Target, an acyl-CoA dehydrogenase from the Terrabacteria group: MQFTVGYPLERKNVDFSRDVKNAIALSLSPQVNKIDREGYYPREFLHQLGEIGGFEQSVTAAFGGNGKGFKSALQVIEAVSQTCLCTGFMTWCHIACVWYIQKSKNNYLRQKILPQIATGQVLAGTGLSNPMKHFADIEKIALTAKPCEGGYIIDGLLPWVSNLGQGHYFAIVAKIVDTNDYLMAIVSDDFPGLNLKSTAHFIALEGSQTFSCQFREVFVPDQYILASPCADYIQEIKAGFVLAQVGMGLGVTQASVNAMKKSNVRYGHVNGFLDDTVEFIEEDLELLRLKSYALANKLNYQKTPDDIDFFKKVVKCRIQASELALRSSQSAILYAGARGYLQGSDLDRRLRESYFVAIVTPALKHLKKILHDFTP

Starting design, a 65-residue minibinder: KSLVYRVLMKLAEEVAKDEPDGEKYREEIKKLADKFVEENGDSDDDDGEQALEVIEKILEEIYSK

Folding the sequences together gives this model.
Amino acid sequence: MQFTVGYPLERKNVDFSRDVKNAIALSLSPQVNKIDREGYYPREFLHQLGEIGGFEQSVTAAFGGNGKGFKSALQVIEAVSQTCLCTGFMTWCHIACVWYIQKSKNNYLRQKILPQIATGQVLAGTGLSNPMKHFADIEKIALTAKPCEGGYIIDGLLPWVSNLGQGHYFAIVAKIVDTNDYLMAIVSDDFPGLNLKSTAHFIALEGSQTFSCQFREVFVPDQYILASPCADYIQEIKAGFVLAQVGMGLGVTQASVNAMKKSNVRYGHVNGFLDDTVEFIEEDLELLRLKSYALANKLNYQKTPDDIDFFKKVVKCRIQASELALRSSQSAILYAGARGYLQGSDLDRRLRESYFVAIVTPALKHLKKILHDFTP
Amino acid sequence: KSLVYRVLMKLAEEVAKDEPDGEKYREEIKKLADKFVEENGDSDDDDGEQALEVIEKILEEIYSK
């Protein structure tokens, strides 16, 4: 007896759940090897996911969404990640952007930009790796903002921002010069003075459209400011930002569990001699899934629990997602044996993908520091 | 034992360690695990989905303090 792919999606949304599964099966699954080995960007799948409602689950009808909730958004990330983590990561980038735009007080962004992103007409990345590390006392903020008439001039370098492309939006955080304040803004990759360069090749997620972003006197108008100062706004968005990443770990781990169960049909009598069996992994996976869904049900765009205990639980789930992804991909390839060792096998790809769950910001080491910093 | 039962027992032990009223929740969850086995045996059939919804509601209550 096993839980099926159907459990990651909200059960009361049967037509939507079916539409997502069909889009993945028909439009994503055939492309996973191109995405992994050739760096193919699945633009058409991402637009299709948006068209069927994949990016609007956490968005209220007032801003062009269907308002099904943050749990449903997390389940979309999980479902996509179960097939392709590269695409699941880009789905998370996009859903994170939808999340923080909706929580801002900027009516221009919520009324004019958010509907385009929520429907997938315009795709979006997330430039928040450096800021999230900065606010966790791990590294210095990379961008500066100088006030000027009608907006701010932005300078600096972001080394890696993902899910970028022509006309894509992404968020930045910059220190306002001569203050102890920061702003958060939406920018487009075609802003004058913003230069994107592809500078890295990765062991997985090659199709993620990851660029270094050089800001040379980039003007950002006031209408693109999500919050200034943004410190309180960052506190409001961070739990959702981190919790949604758990979906990536759930998806990768579910894929590994499914592969282990498939191996057990023929080799269960031998696989049981391994230490980290599918039964142990599946118990931890299902408990993590249920904890993450319970936390997700506490989130909405108007109010988020702001207490330290809520965020601490989110961080613990994110740590568990990282560790479980690594455990499960390792165990799955051990179950498969030589077949999993074939170049281009799904398990080869899943093993390489699982490390990204543990290193996307906030990485496992960052999360453990954050958790330690809560301990008196 | 069934997956649902094993998940309930894992949850019971985790809440006992991590939550302020942990022992109370542990006992409530163990009662639910025993009831699940009594009503469904050790099977993870369609009733497992209803049990997962119950577990999620328990977690929401615990996380509400």

The target's site was helical, with a nonpolar middle (Leu287, Leu290, Tyr293, Ala294, Leu295) between an acidic patch (Glu282, Glu283, Asp284, Glu286) and scattered lysines (Lys71, Lys291, Lys298, Lys313). The binder covered it mainly with helices 1 and 3. All structures and outcomes here were computed, and none came from an assay. Each step was compared with the reference, the best design up to that point; mutations always name binder residues.

Step 1 was L11I/L59M. Leu11 in helix 1 had rested on target Leu287, and Leu59 in helix 3 on target Leu290 and Lys291. The computed effect on binding was strongly negative. Ile11 kept its partner, but Met59 lost Lys291, and several contacts elsewhere dropped out. Both replacements were hydrophobic, so shape probably mattered at one position or both.

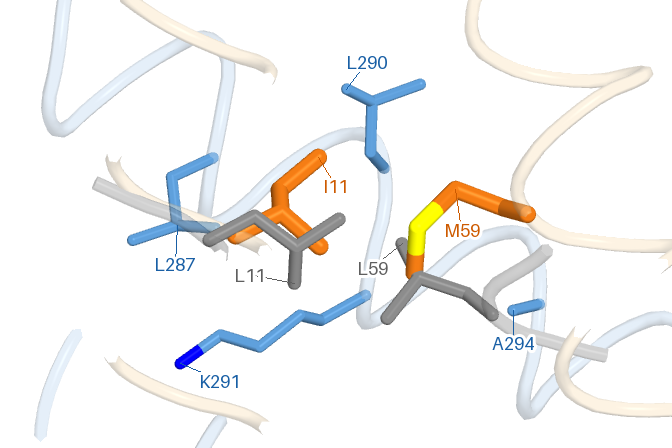
L59M and L11I beside target Leu287, Leu290 and Lys291, with old side chains gray, new ones orange and target residues blue. Throughout, dashed lines are the polar contacts of just the one model drawn; only those that persist from model to model count as bonds in the text.

Step 2 tried E14M/E19K/L59I. Glu14 in helix 1 and Glu19 in the following loop had formed salt bridges with target Lys291 and Lys313, respectively, while Leu59 lay against Leu290 and Lys291. The prediction was a large setback. Ile59 kept both contacts, but the two bridges vanished and the binder shifted. Leaving those lysines without their acidic partners was a plausible cause.

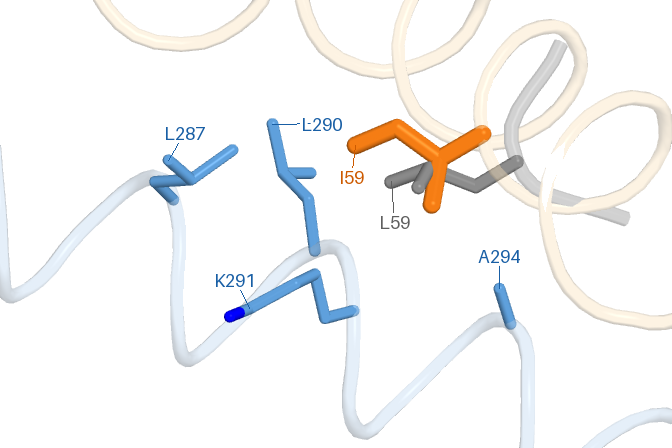
L59I beside target Leu290 and Lys291.

Step 3 introduced D18E/Q50E/L52Y. Asp18 had only grazed target Lys316, Gln50 had no lasting contact, and Leu52 in helix 3 had touched target Phe3, Glu286 and Leu290. The variant was predicted to bind more tightly and became the reference. Glu18 and Glu50 added no contacts, and Tyr52 kept only Leu290. Elsewhere, binder Val7, Leu59 and Glu60 gained packing on target Glu283, Ala294 and Lys298, respectively. The helices may have settled better, though no single mutation could be credited.

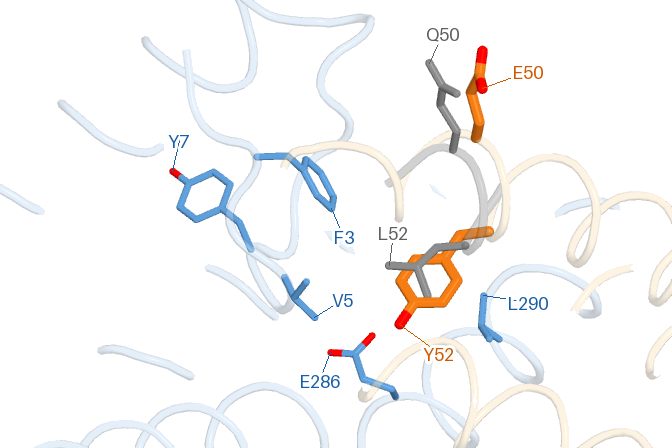
L52Y and Q50E with target Phe3, Glu286 and Leu290.

Step 4 was V7T/E14S/E19K. Val7 in helix 1 had leaned on target Glu283 and Glu286, while Glu14 and Glu19 paired with target Lys291 and Lys313. Predicted binding worsened sharply. The binder could not be placed reliably, so there were no new contacts to read. As in step 2, removing both acids was a likely contributor.

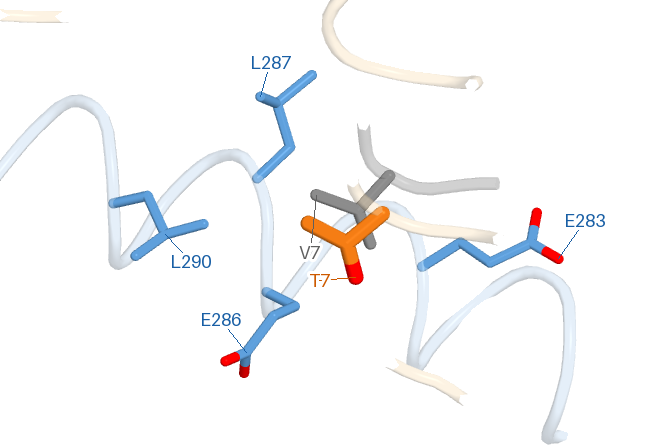
V7T beside target Glu283, Glu286 and Leu287.

Step 5 combined L3Q/E18F/E56Q. Leu3 in helix 1 had contacted target Glu282 and Glu283, and Glu18 had brushed Lys316. Glu56 in helix 3 had bridged to target Lys71 and lain against Tyr293. The modelled complex was likely much looser than the reference. Gln3 kept only Glu282, and Phe18 found no steady partner. Gln56 touched Tyr293 and Ala294 but lost the bridge, suggesting that a similarly sized amide could not replace the charge.

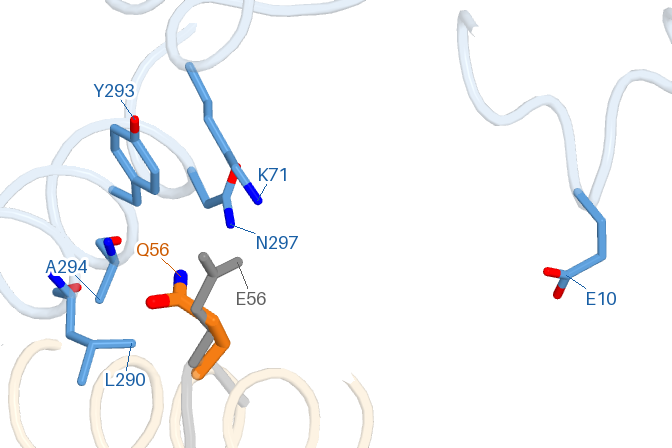
E56Q with target Lys71, Tyr293 and Ala294.

Step 6 tried L3H/V7I/E56M. Leu3 and Val7 had sat on the target's acidic patch, and Glu56 had engaged its Lys71 and Tyr293. The predicted association seemed to deteriorate. His3 hydrogen-bonded to target Glu286, Ile7 added Leu287, and Met56 spread over Leu290, Tyr293 and Ala294. These gains apparently did not repay the loss of the Lys71 bridge and of another between binder Lys10 and target Glu283.

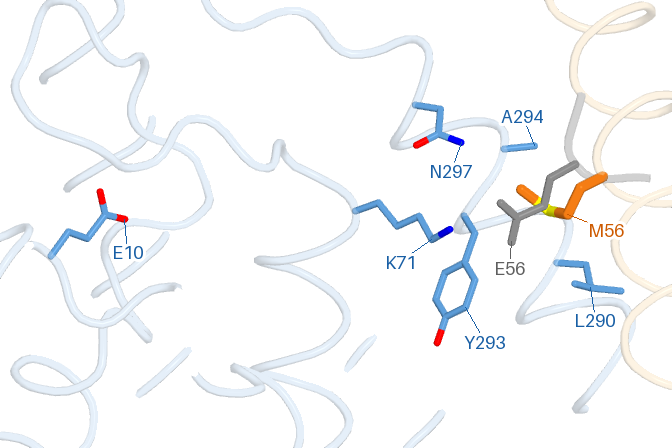
E56M with target Lys71, Leu290, Tyr293 and Ala294.

Step 7 was L3R/D46M. Leu3 had touched target Glu282 and Glu283, whereas Asp46, in a loop, had no steady contact. The computed effect on binding was roughly flat, and the reference stayed. Met46 remained unengaged. Arg3 formed a salt bridge with target Glu286 but also approached Lys261, so attraction and repulsion may have cancelled.

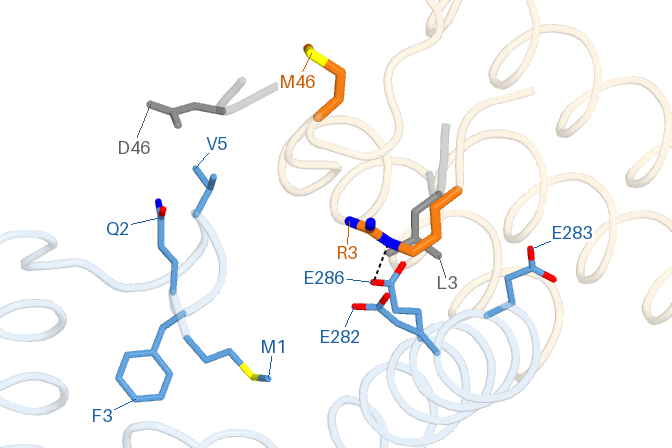
L3R and D46M with target Phe3, Glu282, Glu283 and Glu286.

Step 8 made K10G/D44Y/E56A. Lys10 in helix 1 had bridged to target Glu283 and Asp284 and rested on Leu287. Loop residue Asp44 had been free of the target, and Glu56 had held its Lys71 and Tyr293. The result was a major predicted setback. Gly10 scarcely reached Leu287, and neither Tyr44 nor Ala56 made lasting contact. Losing salt bridges on both helices was the likely reason, and glycine may also have destabilized helix 1.

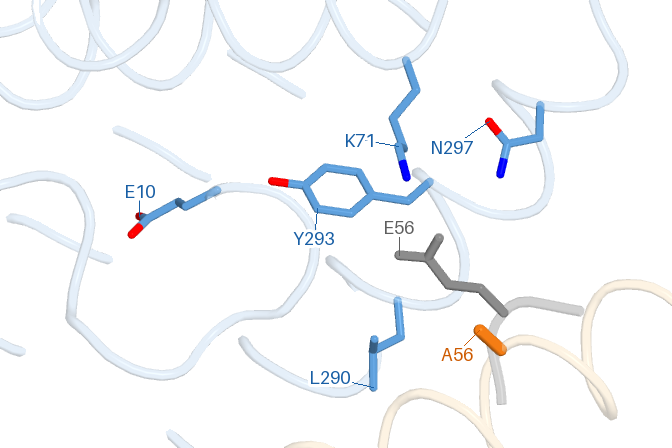
E56A with target Lys71 and Tyr293.

Step 9, D46N/E49D/E53D, changed a loop residue and two in helix 3, none in steady contact with the target. Predicted binding was probably indistinguishable from that of the reference, which was retained. The replacements also stayed clear of the target, which would explain the tolerance. Binder Ile55 lost its packing on target Leu290 at no evident cost.

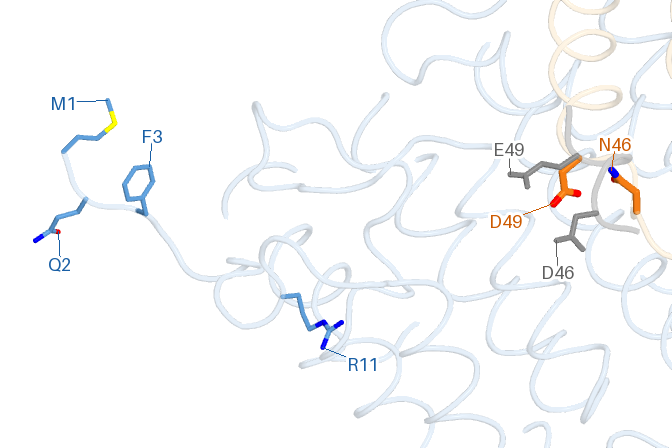
D46N and E49D with target Phe3 and Arg11.

Step 10 was E14I/E56N. Glu14 had paired with target Lys291, and Glu56 with target Lys71 while touching Tyr293. Modelled binding worsened greatly. Ile14 only skimmed target Leu287, Asn56 hardly met Leu290, and the binder moved. Together, the two glutamates had probably helped hold the helices in position.

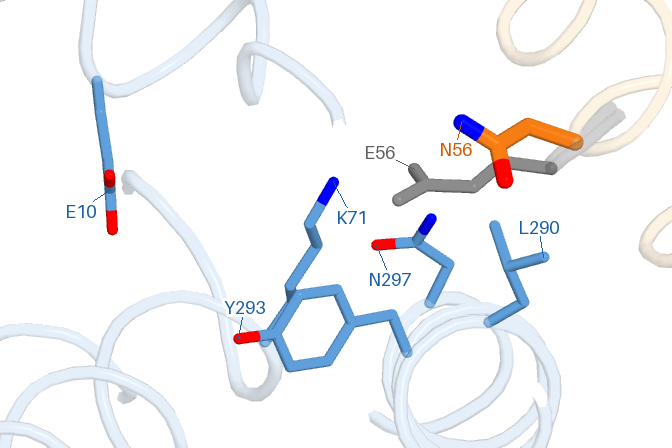
E56N with target Lys71, Leu290 and Tyr293.

Step 11 tried Y52F/I55A, at two helix 3 positions that had both rested on target Leu290. The modelled complex was likely tighter, and this design became the reference. Phe52 stayed on Leu290, while Ala55 barely reached it. The contacts did not explain the gain. Dropping a hydroxyl beside a nonpolar residue could have helped, as could alanine's preference for helices, but the mutations were not tested separately.

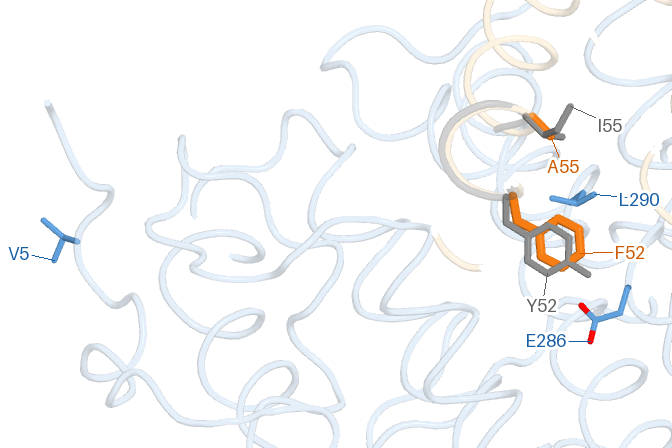
Y52F and I55A with target Val5, Glu286 and Leu290.

Step 12, R6E/E19K, reversed two charges. Arg6 in helix 1 had bridged to target Glu283, and Glu19 to target Lys313. The computed association seemed to weaken. Glu6 now faced the like-charged Glu283, and Lys19 had no stable contact. Repulsion and lost pairing probably contributed, although binder Glu18 took over the Lys313 bridge and may have softened the loss.

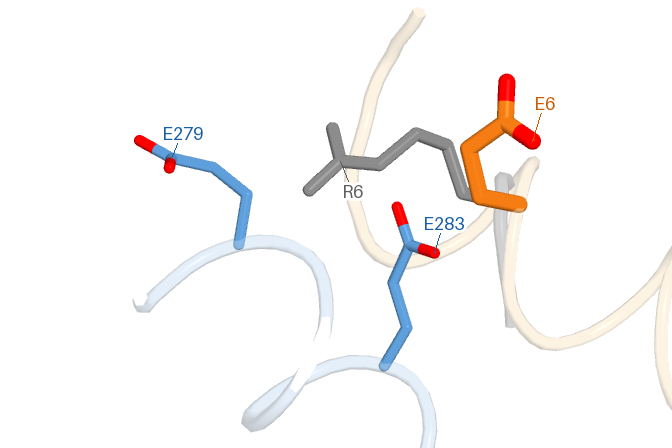
R6E beside target Glu279 and Glu283.

Step 13 was V7T/E60K. Val7 had contacted target Glu283, Glu286 and Leu287. Glu60 in helix 3 had lain along target Ala294, Asn297 and Lys298, hydrogen-bonding to Asn297. The computed effect on binding was negative. Thr7 lost Glu283, and Lys60 lost Ala294 and the hydrogen bond. A hydroxyl against Leu287 or a positive charge near Lys298 could each have been unfavorable.

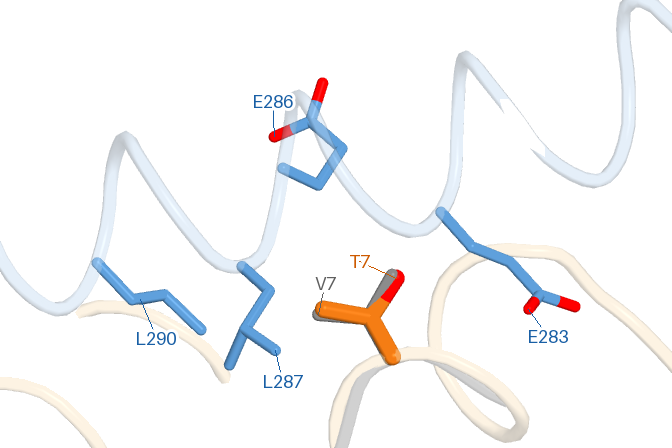
V7T among target Glu283, Glu286, Leu287 and Leu290.

Step 14 combined E14M/E56D. Glu14 had bridged to target Lys291, and Glu56 had engaged target Lys71 and Tyr293. The prediction was a severe setback. Met14 touched Lys291 without a charge to pair with it, and Asp56 contacted only target Leu290. Aspartate appeared too short to reach Lys71, though its cost could not be separated from that of E14M.

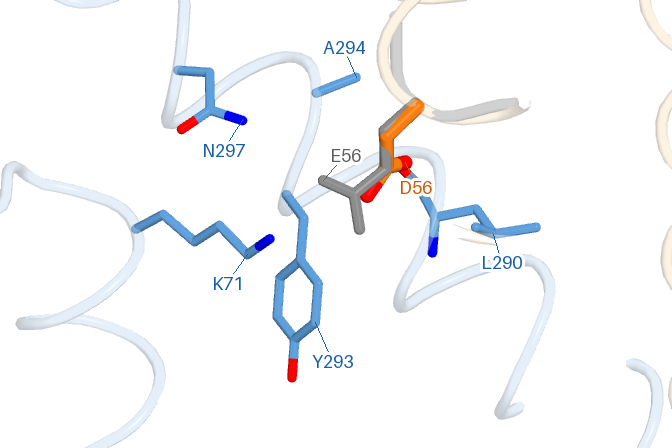
E56D with target Lys71, Leu290 and Tyr293.

Step 15 tried E56K/L59W. Glu56 had held target Lys71 and Tyr293, and Leu59 had nestled among target Leu290, Lys291 and Ala294. Predicted binding was probably far looser than in the reference. Lys56 brought a positive charge close to Lys71, while Trp59 exchanged Leu290 for target Lys313. Repulsion was a likely cause, perhaps compounded by the bulky ring's fit.

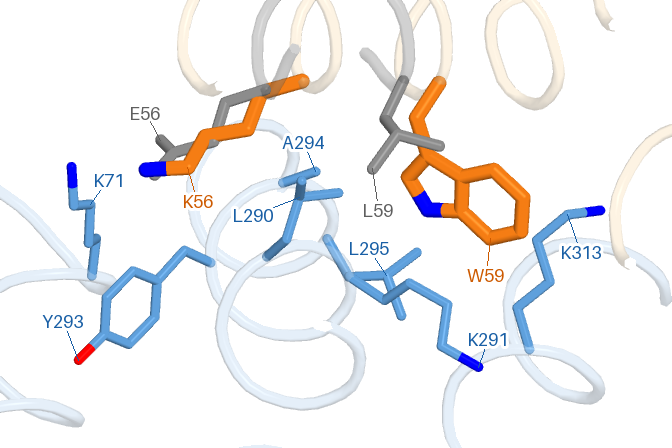
E56K and L59W with target Lys71, Leu290, Lys291, Ala294 and Lys313.

Step 16 was F52N/E60D/Y63S, all in helix 3. Phe52 had covered target Leu290, Glu60 had touched target Ala294, Asn297 and Lys298, and Tyr63 had lain across target Ala294, Leu295 and Lys313. Expected binding worsened greatly. Asn52 still met Leu290, and Asp60 gained a salt bridge with Lys298 but gave up its other contacts. Ser63 barely reached the target. The new bridge apparently could not offset the loss of two aromatic rings and the hydrogen bond to Asn297.

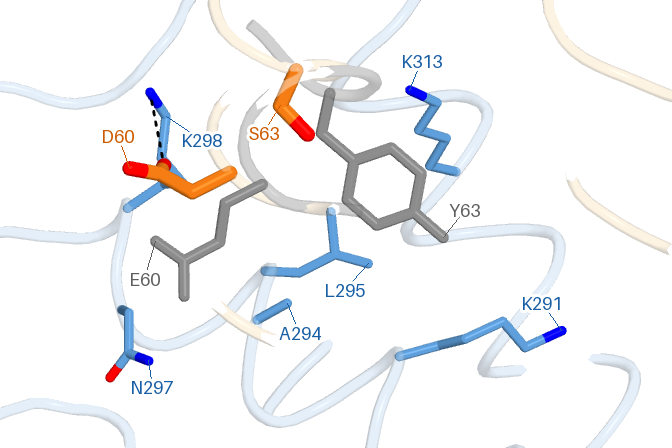
Y63S and E60D with target Ala294, Leu295, Asn297, Lys298 and Lys313.

The best design was the one from step 11. It carried D18E/Q50E/L52F/I55A relative to the start and was predicted to bind far better, with a confidently modelled interface.

Final design: KSLVYRVLMKLAEEVAKEEPDGEKYREEIKKLADKFVEENGDSDDDDGEEAFEVAEKILEEIYSK

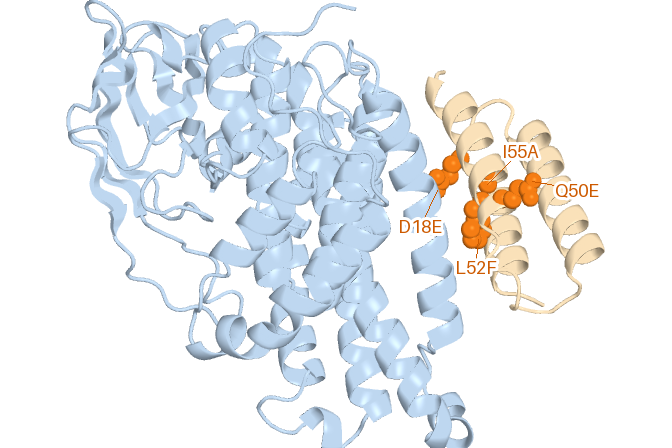
The final complex, with the target pale blue, the binder pale orange and side chains that differ from the start as orange spheres.

The predictions favored a binder with a nonpolar center flanked by charges complementary to the target's. In the center, binder Val7 and Leu11 covered target Leu287, Phe52 and Leu59 covered target Leu290, and Tyr63 covered target Ala294 and Leu295. Both improvements included an aromatic residue at position 52, and alanine sufficed at 55. Around that center, basic Arg6 and Lys10 met the target's acidic patch, glutamates at 14, 19 and 56 paired with target Lys291, Lys313 and Lys71, and Glu60 hydrogen-bonded to target Asn297.

Every design that replaced binder Glu14, Glu19, Glu56 or Leu59 fared worse, although always with other mutations present. Positions 46, 49 and 53 tolerated the changes tried. The predictions argued against neutralizing, reversing or shortening the paired charged side chains, trading a salt bridge for extra packing, and putting small polar residues in the nonpolar center.